Side-chain swaps in a minibinder against chorismate mutase

The target is chorismate mutase from Euryarchaeota.

Target sequence: MRSLEEIRKEIEEIDREIVELIAKRTHLAREIVEAKRREGVRIEVEDEEQKRKVIGRAIKMANEKNLDPSRIKEIFEILTRMNWEQQKMLLGEVNSF

Starting minibinder: MSKKKEVLIRLLEMIENGTPSSEYFSYLENNEDDMDDAYITYYLLSLAASDDDGERDEAIAELKEAIAAAP

Predicted complex (target, then binder):
């Protein structure tokens, strides 16, 4: 049986991995904008249907892992917003030139 | 009536009858093969499970629309 201190150290490592994955996910915004341009998708309008599918996929996984779907929904609403904000920022950089 | 429509109707009934969210999430999971793309439906169930009455009402309205559109 592990001590509380040992468990907390594992949580710290997990938190580092979570932040790394969030950064990786957010940085994909550049590739998304580039792909949208190639495919003729409107880049200045958020795709609400796709956002709902992304969140729904996370909810399905949460259900399978016995996680609270409402909390996972909140997390992925934030993650999708972070990515969209980064996409908007990249669009503004292009338009500044 | 399509199997997709039957699944949606039962989900709406469970939500309106106050069925615990774990049960209607399990129902969707067990009937996922009858859905074209279940991800939108999972999203709607998460709204229905919300403590926010506005989100719950939105989920019910959208489920009714999906039922009407199903063959």
């Amino acid at each position: 049986m592990r001590s509380l201190e040992e468990i907390r150290k594992e949580i710290e490592e997990i938190d580092r991995e979570i932040v790394e994955l969030i950064a990786k996910r957010t940085h994909l915004a550049r590739e998304i904008v580039e792909a949208k341009r190639r495919e003729g998708v409107r880049i200045e309008v958020e795709d609400e249907e796709q956002k709902r599918k992304v969140i729904g996929r996370a909810i399905k996984m949460a259900n399978e892992k016995n996680l609270d779907p409402s909390r996972i929904k909140e997390i992925f609403e934030i993650l999708t917003r972070m990515n969209w904000e980064q996409q908007k920022m990249l669009l503004g950089e292009v338009n500044s030139f | 009536m399509s199997k997709k429509k039957e699944v949606l109707i039962r989900l709406l009934e469970m939500i309106e009858n106050g069925t615990p969210s774990s049960e209607y999430f399990s129902y969707l999971e067990n009937n996922e093969d009858d859905m074209d793309d279940a991800y939108i439906t999972y999203y709607l169930l998460s709204l229905a499970a919300s403590d926010d009455d506005g989100e719950r009402d939105e989920a019910i309205a959208e489920l009714k629309e999906a039922i009407a559109a199903a063959p």

Every structure and every effect on binding described here is a computer prediction, not a measurement.

Q: What do the binder swaps Y43V in helix 3 and E58L in helix 4 do to the starting design, our first parent?

A: They are predicted to impair binding severely. In the parent, Y43 lies against target R52 and I55, while E58 forms a salt bridge with R52. The mutant cannot be placed reliably on the target, perhaps because that arginine loses both an aromatic neighbor and a charge partner.

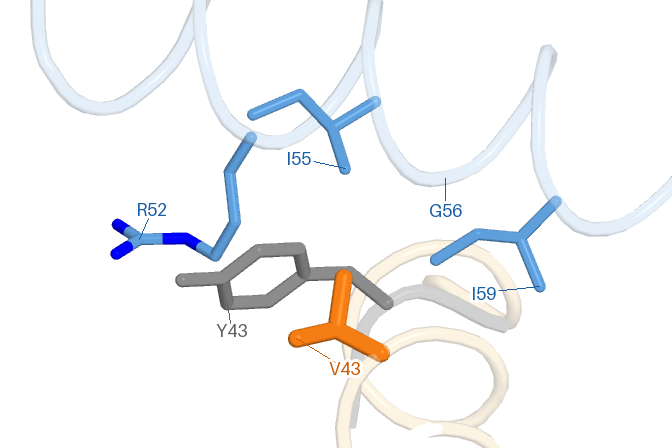
Y43V near target R52, I55, G56 and I59, with the old side chain gray, the new one orange and target residues blue. In every panel, a dashed line is a polar contact in that particular model; a bond that most other predictions lack is treated as absent in the text.

Q: What about F25Y in helix 2 with I40D in helix 3?

A: This pair is predicted to be neutral, so the parent stays. Y25 keeps the ring's contacts with target I59 and P69 and adds N63. I40 rests on target R52 and K53, whereas D40 only grazes R52. Target K73 also trades its salt bridge with binder E55 for a hydrogen bond with S46. Gains and losses may cancel.

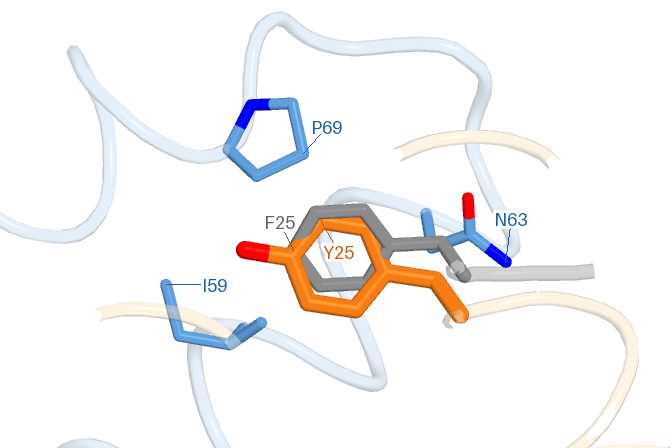
F25Y beside target I59, N63 and P69.

Q: How do the loop swaps E32L and D37N fare?

A: They are predicted to be strongly deleterious. The parent's E32 and D37 form salt bridges with target K60 and K53, respectively, and neither replacement is charged. No dependable complex emerges, which suggests that one or both acids help position the binder.

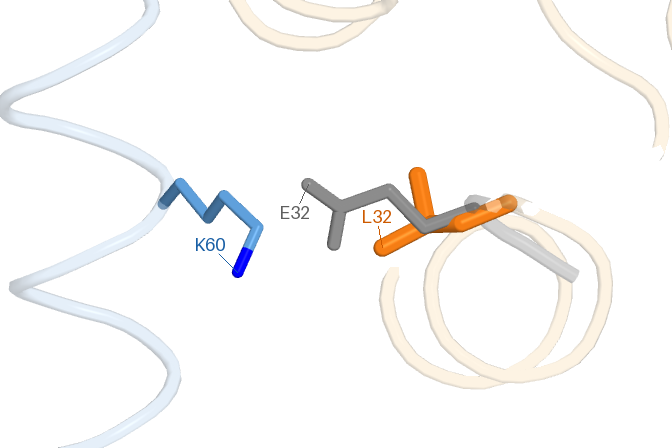
E32L beside target K60.

Q: What happens with E29R in helix 2, Y39W and L44E in helix 3, and E62D in helix 4?

A: Predicted binding is greatly impaired. In the parent, E29 hydrogen-bonds to target N63, Y39 covers target K53, G56, R57 and K60, and E62 pairs with target R52, which L44 just brushes. A bulkier ring or a shorter acid could disturb this fit, but the mutant's placement is too uncertain to single out a cause.

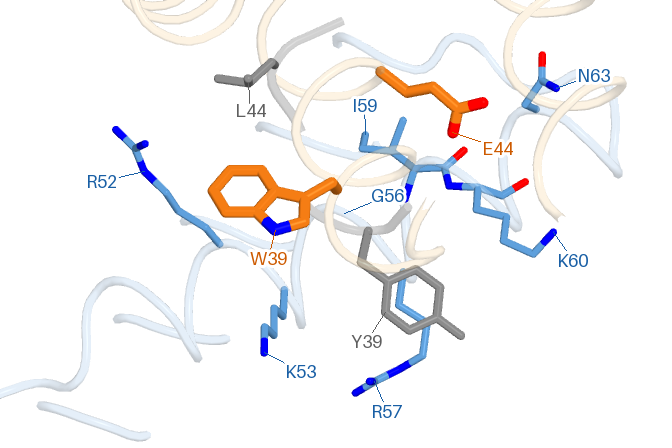
Y39W and L44E laid onto the parent's pose, near target R52, K53, G56, R57 and K60.

Q: What is the effect of F25L in helix 2 with S46A in helix 3?

A: The swaps are predicted to impair binding sharply. The parent's F25 sits on target I59 and P69, and its S46 meets target I59 and K73. The mutant gives up a ring and a hydroxyl, but with no trustworthy bound arrangement, the contacts cannot explain the size of the loss.

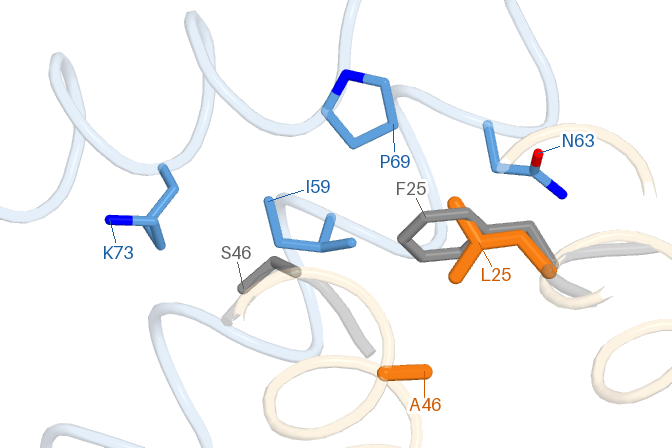
F25L and S46A laid onto the parent's pose, with target I59, N63, P69 and K73.

Q: How does the binder respond to F25E in helix 2, E32R in the loop, Y39R in helix 3 and E58D in helix 4?

A: This set is predicted to be highly deleterious, and the mutant finds no convincing position. Arginines replace two residues that touch target K60, plausibly causing repulsion. A charge also replaces the ring on nonpolar target I59 and P69, and the acid reaching target R52 is shortened. Any of these could contribute.

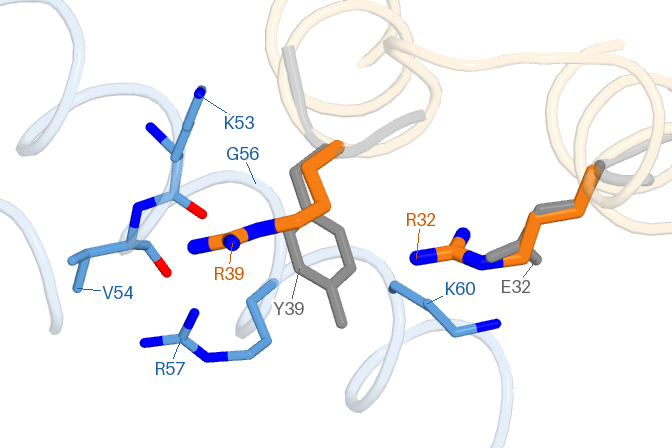
Y39R and E32R laid onto the parent's pose, near target K53, G56, R57 and K60.

Q: What do F25Y and E29Q, both in helix 2, do together?

A: They are predicted to improve binding, and this mutant becomes the parent. Y25 adds target N63 to its contacts with I59 and P69. Q29 keeps the hydrogen bond to target N63 while removing a negative charge near target E64. Relief of that repulsion is a reasonable explanation, although neither swap is tested alone.

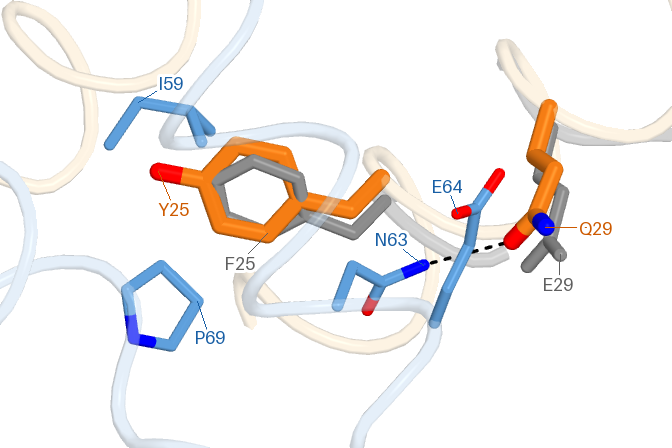
F25Y and E29Q with target I59, N63, E64 and P69.

Q: What follows from E32Q in the loop and I40L in helix 3?

A: Binding is predicted to be impaired. L40 touches target R52 and K53 just as isoleucine does, but Q32 loses the salt bridge to target K60 and only skims K60 and E64. The missing charge seems the likelier cause.

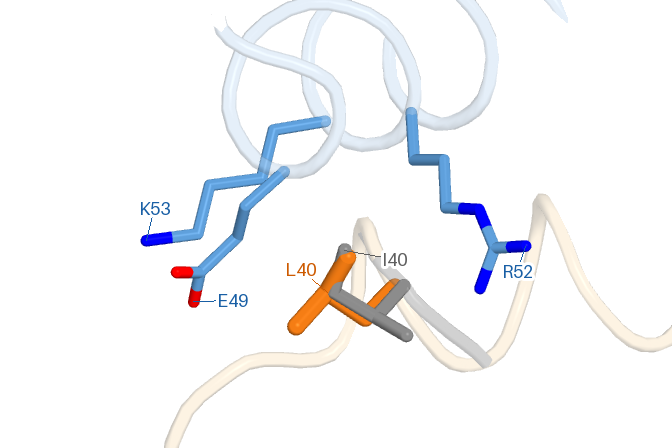
I40L near target E49, R52 and K53.

Q: What about Q29D in helix 2 with E32Y in the loop?

A: These swaps are predicted to be deleterious. D29 exchanges the hydrogen bond to target N63 for a salt bridge with K60, and returns a negative charge to the vicinity of target E64. Y32 gives up the original bridge to K60 and finds no lasting partner. The loop may be a better place for the acid that meets this lysine.

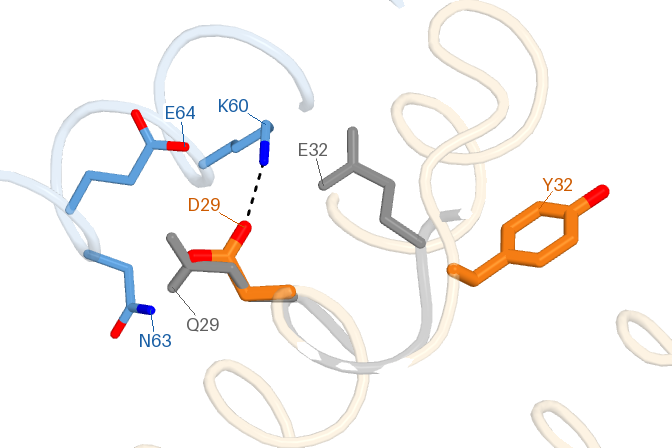
Q29D and E32Y with target K60, N63 and E64.

Q: How do Y25L in helix 2 and S46G in helix 3 fare?

A: The pair is predicted to be beneficial and is carried into a new parent. L25 keeps target N63 and P69 but leaves I59, and G46 has only glancing contact with target I59, S70 and K73. Elsewhere, binder S26 gains a hydrogen bond to target N63, binder L47 settles against target K73, and binder D51 pairs with target R71, while binder Q29 loses its hydrogen bond. Smaller side chains may let the binder reseat itself. Since F25L with S46A fares so differently, leucine at 25 is unlikely to be the whole explanation.

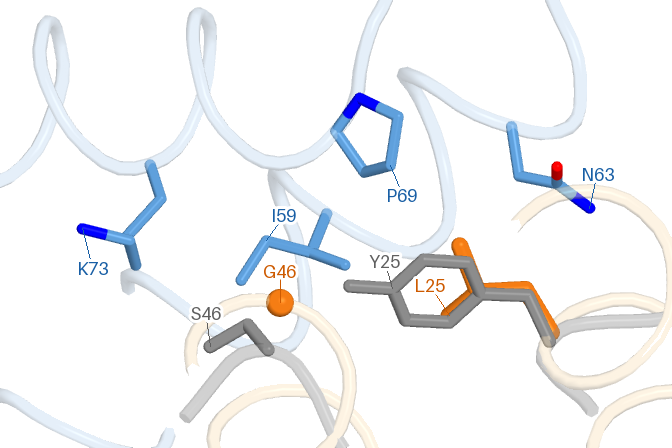
Y25L and S46G with target I59, N63, P69 and K73.

Q: What happens when E32Y in the loop joins Y42S, Y43F and L47F in helix 3?

A: The combination is predicted to impair binding badly, leaving no reliable model of the complex. In the parent, E32 pairs with target K60, Y42 covers target G56 and K60, Y43 meets target R52 and I55, and L47 touches target K73. Losing the acid and the ring at 42 are plausible causes, though the swaps cannot be separated.

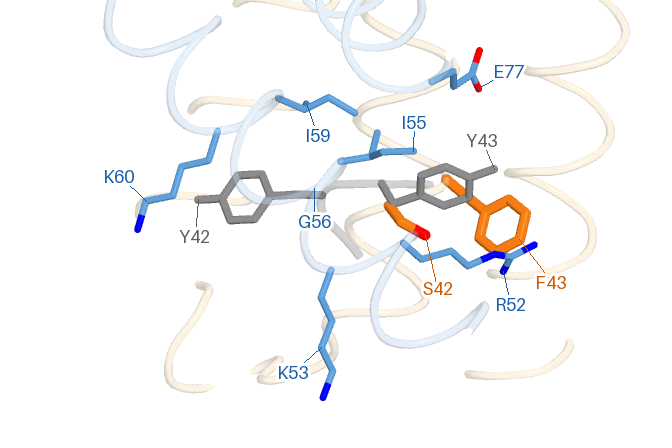
Y42S and Y43F laid onto the parent's pose, near target R52, I55, G56, I59 and K60.

Q: What is the effect of Y39D and I40E in helix 3?

A: It is predicted to be deleterious. D39 still touches target K53 and R57 and gains a salt bridge with R57. E40 gains one with target R52 but leaves K53. Even beside basic residues, new charge pairs apparently need not repay the loss of aromatic and aliphatic surface against the long stems of lysine and arginine.

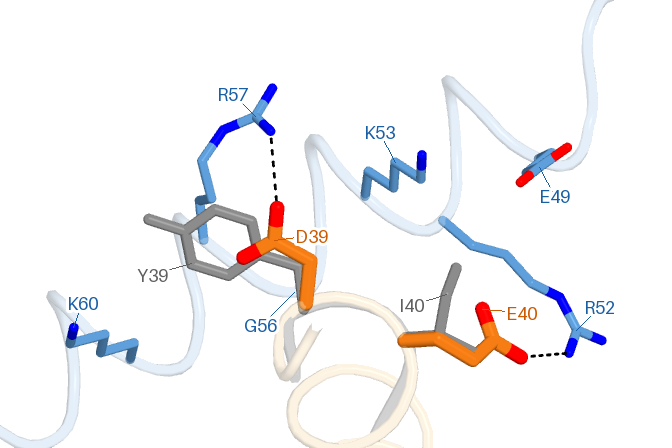
Y39D and I40E near target R52, K53, G56 and R57.

Q: What do S22D, S26A and Q29Y in helix 2 do alongside I40E in helix 3?

A: They are predicted to impair binding severely. A26 cannot keep serine's hydrogen bond to target N63, and D22 loses a faint contact with the same residue. E40 makes no persistent contact where isoleucine lies on target R52 and K53. Y29 does settle against target K60 and E64, but this seems too little compensation.

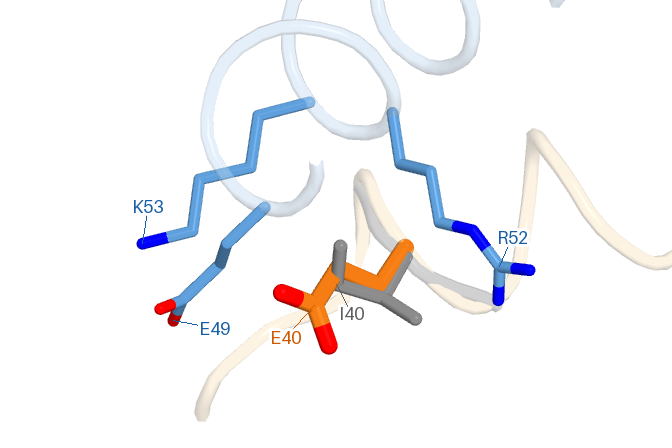
I40E near target E49, R52 and K53.

Q: How does the binder respond to G46Q and L47D in helix 3?

A: Predicted binding is impaired. Q46 reaches target I59, P69 and S70, and D47 replaces nonpolar contact with target K73 by a salt bridge. However, binder D51 and E55 lose their bridges to target R71 and K73. The added bulk or competing charge may displace those existing pairs.

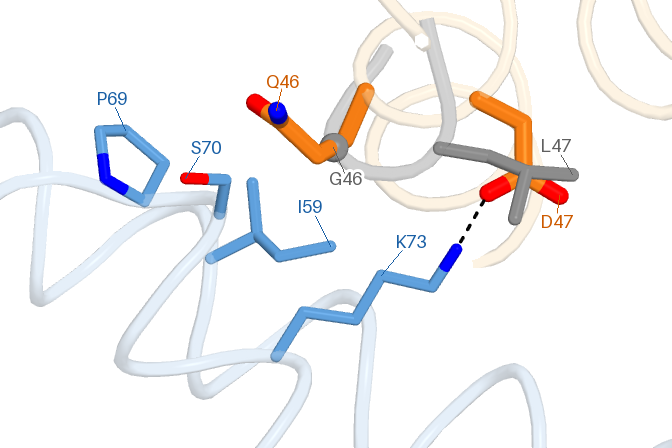
G46Q and L47D with target I59, P69, S70 and K73.

Q: What about L25Y and S26N in helix 2, E32D in the loop and Y42W in helix 3?

A: Together they are predicted to improve binding, and the mutant becomes the parent. W42 keeps tyrosine's contacts with target G56 and K60 and extends to I59 and N63, while Y25 regains target I59. N26 preserves the hydrogen bond to target N63, and D32 the bridge to target K60. Binder Q29 bonds to N63 again, although binder L47 and D51 lose their partners. Broader aromatic coverage around I59 may drive the gain, but no single swap can be credited.

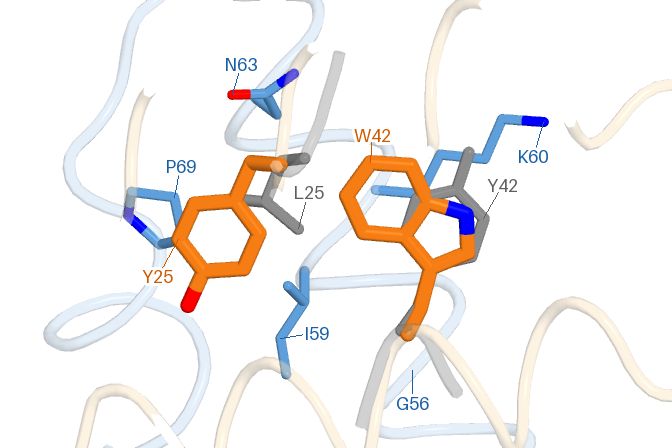
Y42W and L25Y with target G56, I59, K60, N63 and P69.

Q: What follows from Y25L in helix 2 and E55Q in helix 4?

A: The pair is predicted to be deleterious. L25 retains target P69 but loses I59 and N63. Q55 avoids the like charge of target E77, yet offers target K73 only a hydrogen bond in place of a salt bridge. Either loss could matter, and the earlier gain with Y25L and S46G suggests that leucine's effect depends on its neighbors.

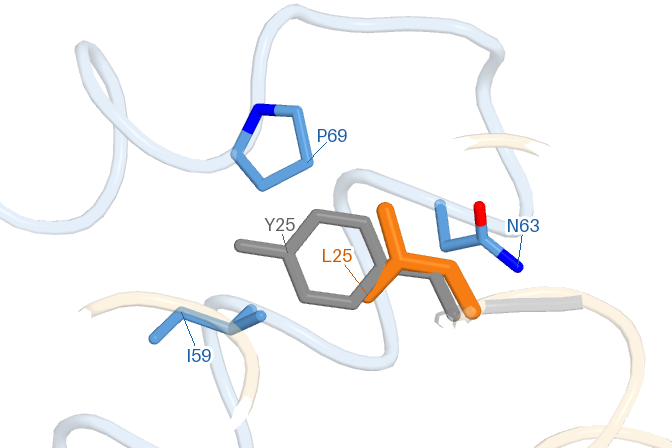
Y25L beside target I59, N63 and P69.

Q: How do D32N in the loop and E55K in helix 4 fare?

A: They are predicted to impair binding greatly. N32 loses the salt bridge to target K60 and scarcely reaches it, while K55 puts a positive charge beside target K73, formerly its position's charge partner. Losing both attractions and adding a repulsion probably accounts for the drop.

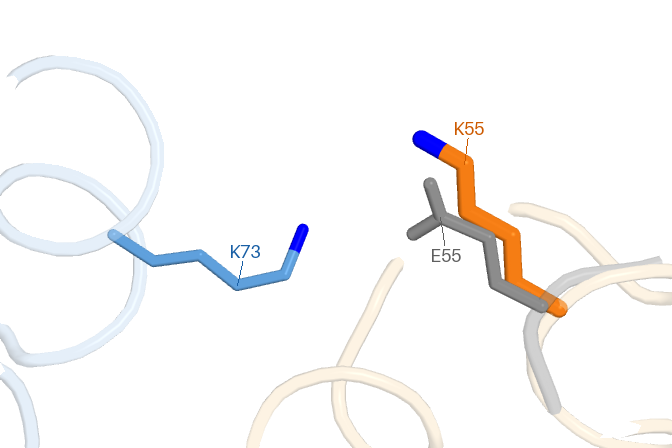
E55K beside target K73.

The best design overall is the parent produced by L25Y, S26N, E32D and Y42W. Relative to the start it carries F25Y, S26N, E29Q, E32D, Y42W and S46G, and it is predicted to bind far better, with a confidently modelled interface.

Final minibinder: MSKKKEVLIRLLEMIENGTPSSEYYNYLQNNDDDMDDAYITWYLLGLAASDDDGERDEAIAELKEAIAAAP

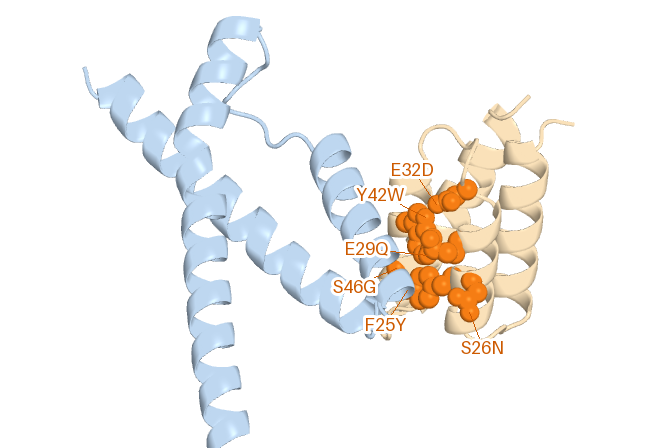
The whole final complex, with the target pale blue, the binder pale orange and side chains that differ from the start as orange spheres.

Against this helical, largely basic site, the predictions favor a broad aromatic center. Binder Y25 and W42 share target I59 and N63, while binder Y39, I40 and Y43 cover the stretch from target R52 to R57. Neutral hydrogen-bonding side chains at binder 26 and 29 suit target N63 without repelling E64. Glycine at binder 46 fits this arrangement, though its own contribution is never isolated.

Around that center, the predictions favor acids at binder 32 for target K60, at 55 for target K73, and at 58 and 62 for target R52. Because swaps always come in groups, the cautions are inferences: avoid removing the charge at binder 32, placing positive side chains beside the target's lysines, shrinking the rings at 42 and 43, or trading the packing at 39 and 40 for acids merely because basic residues lie nearby.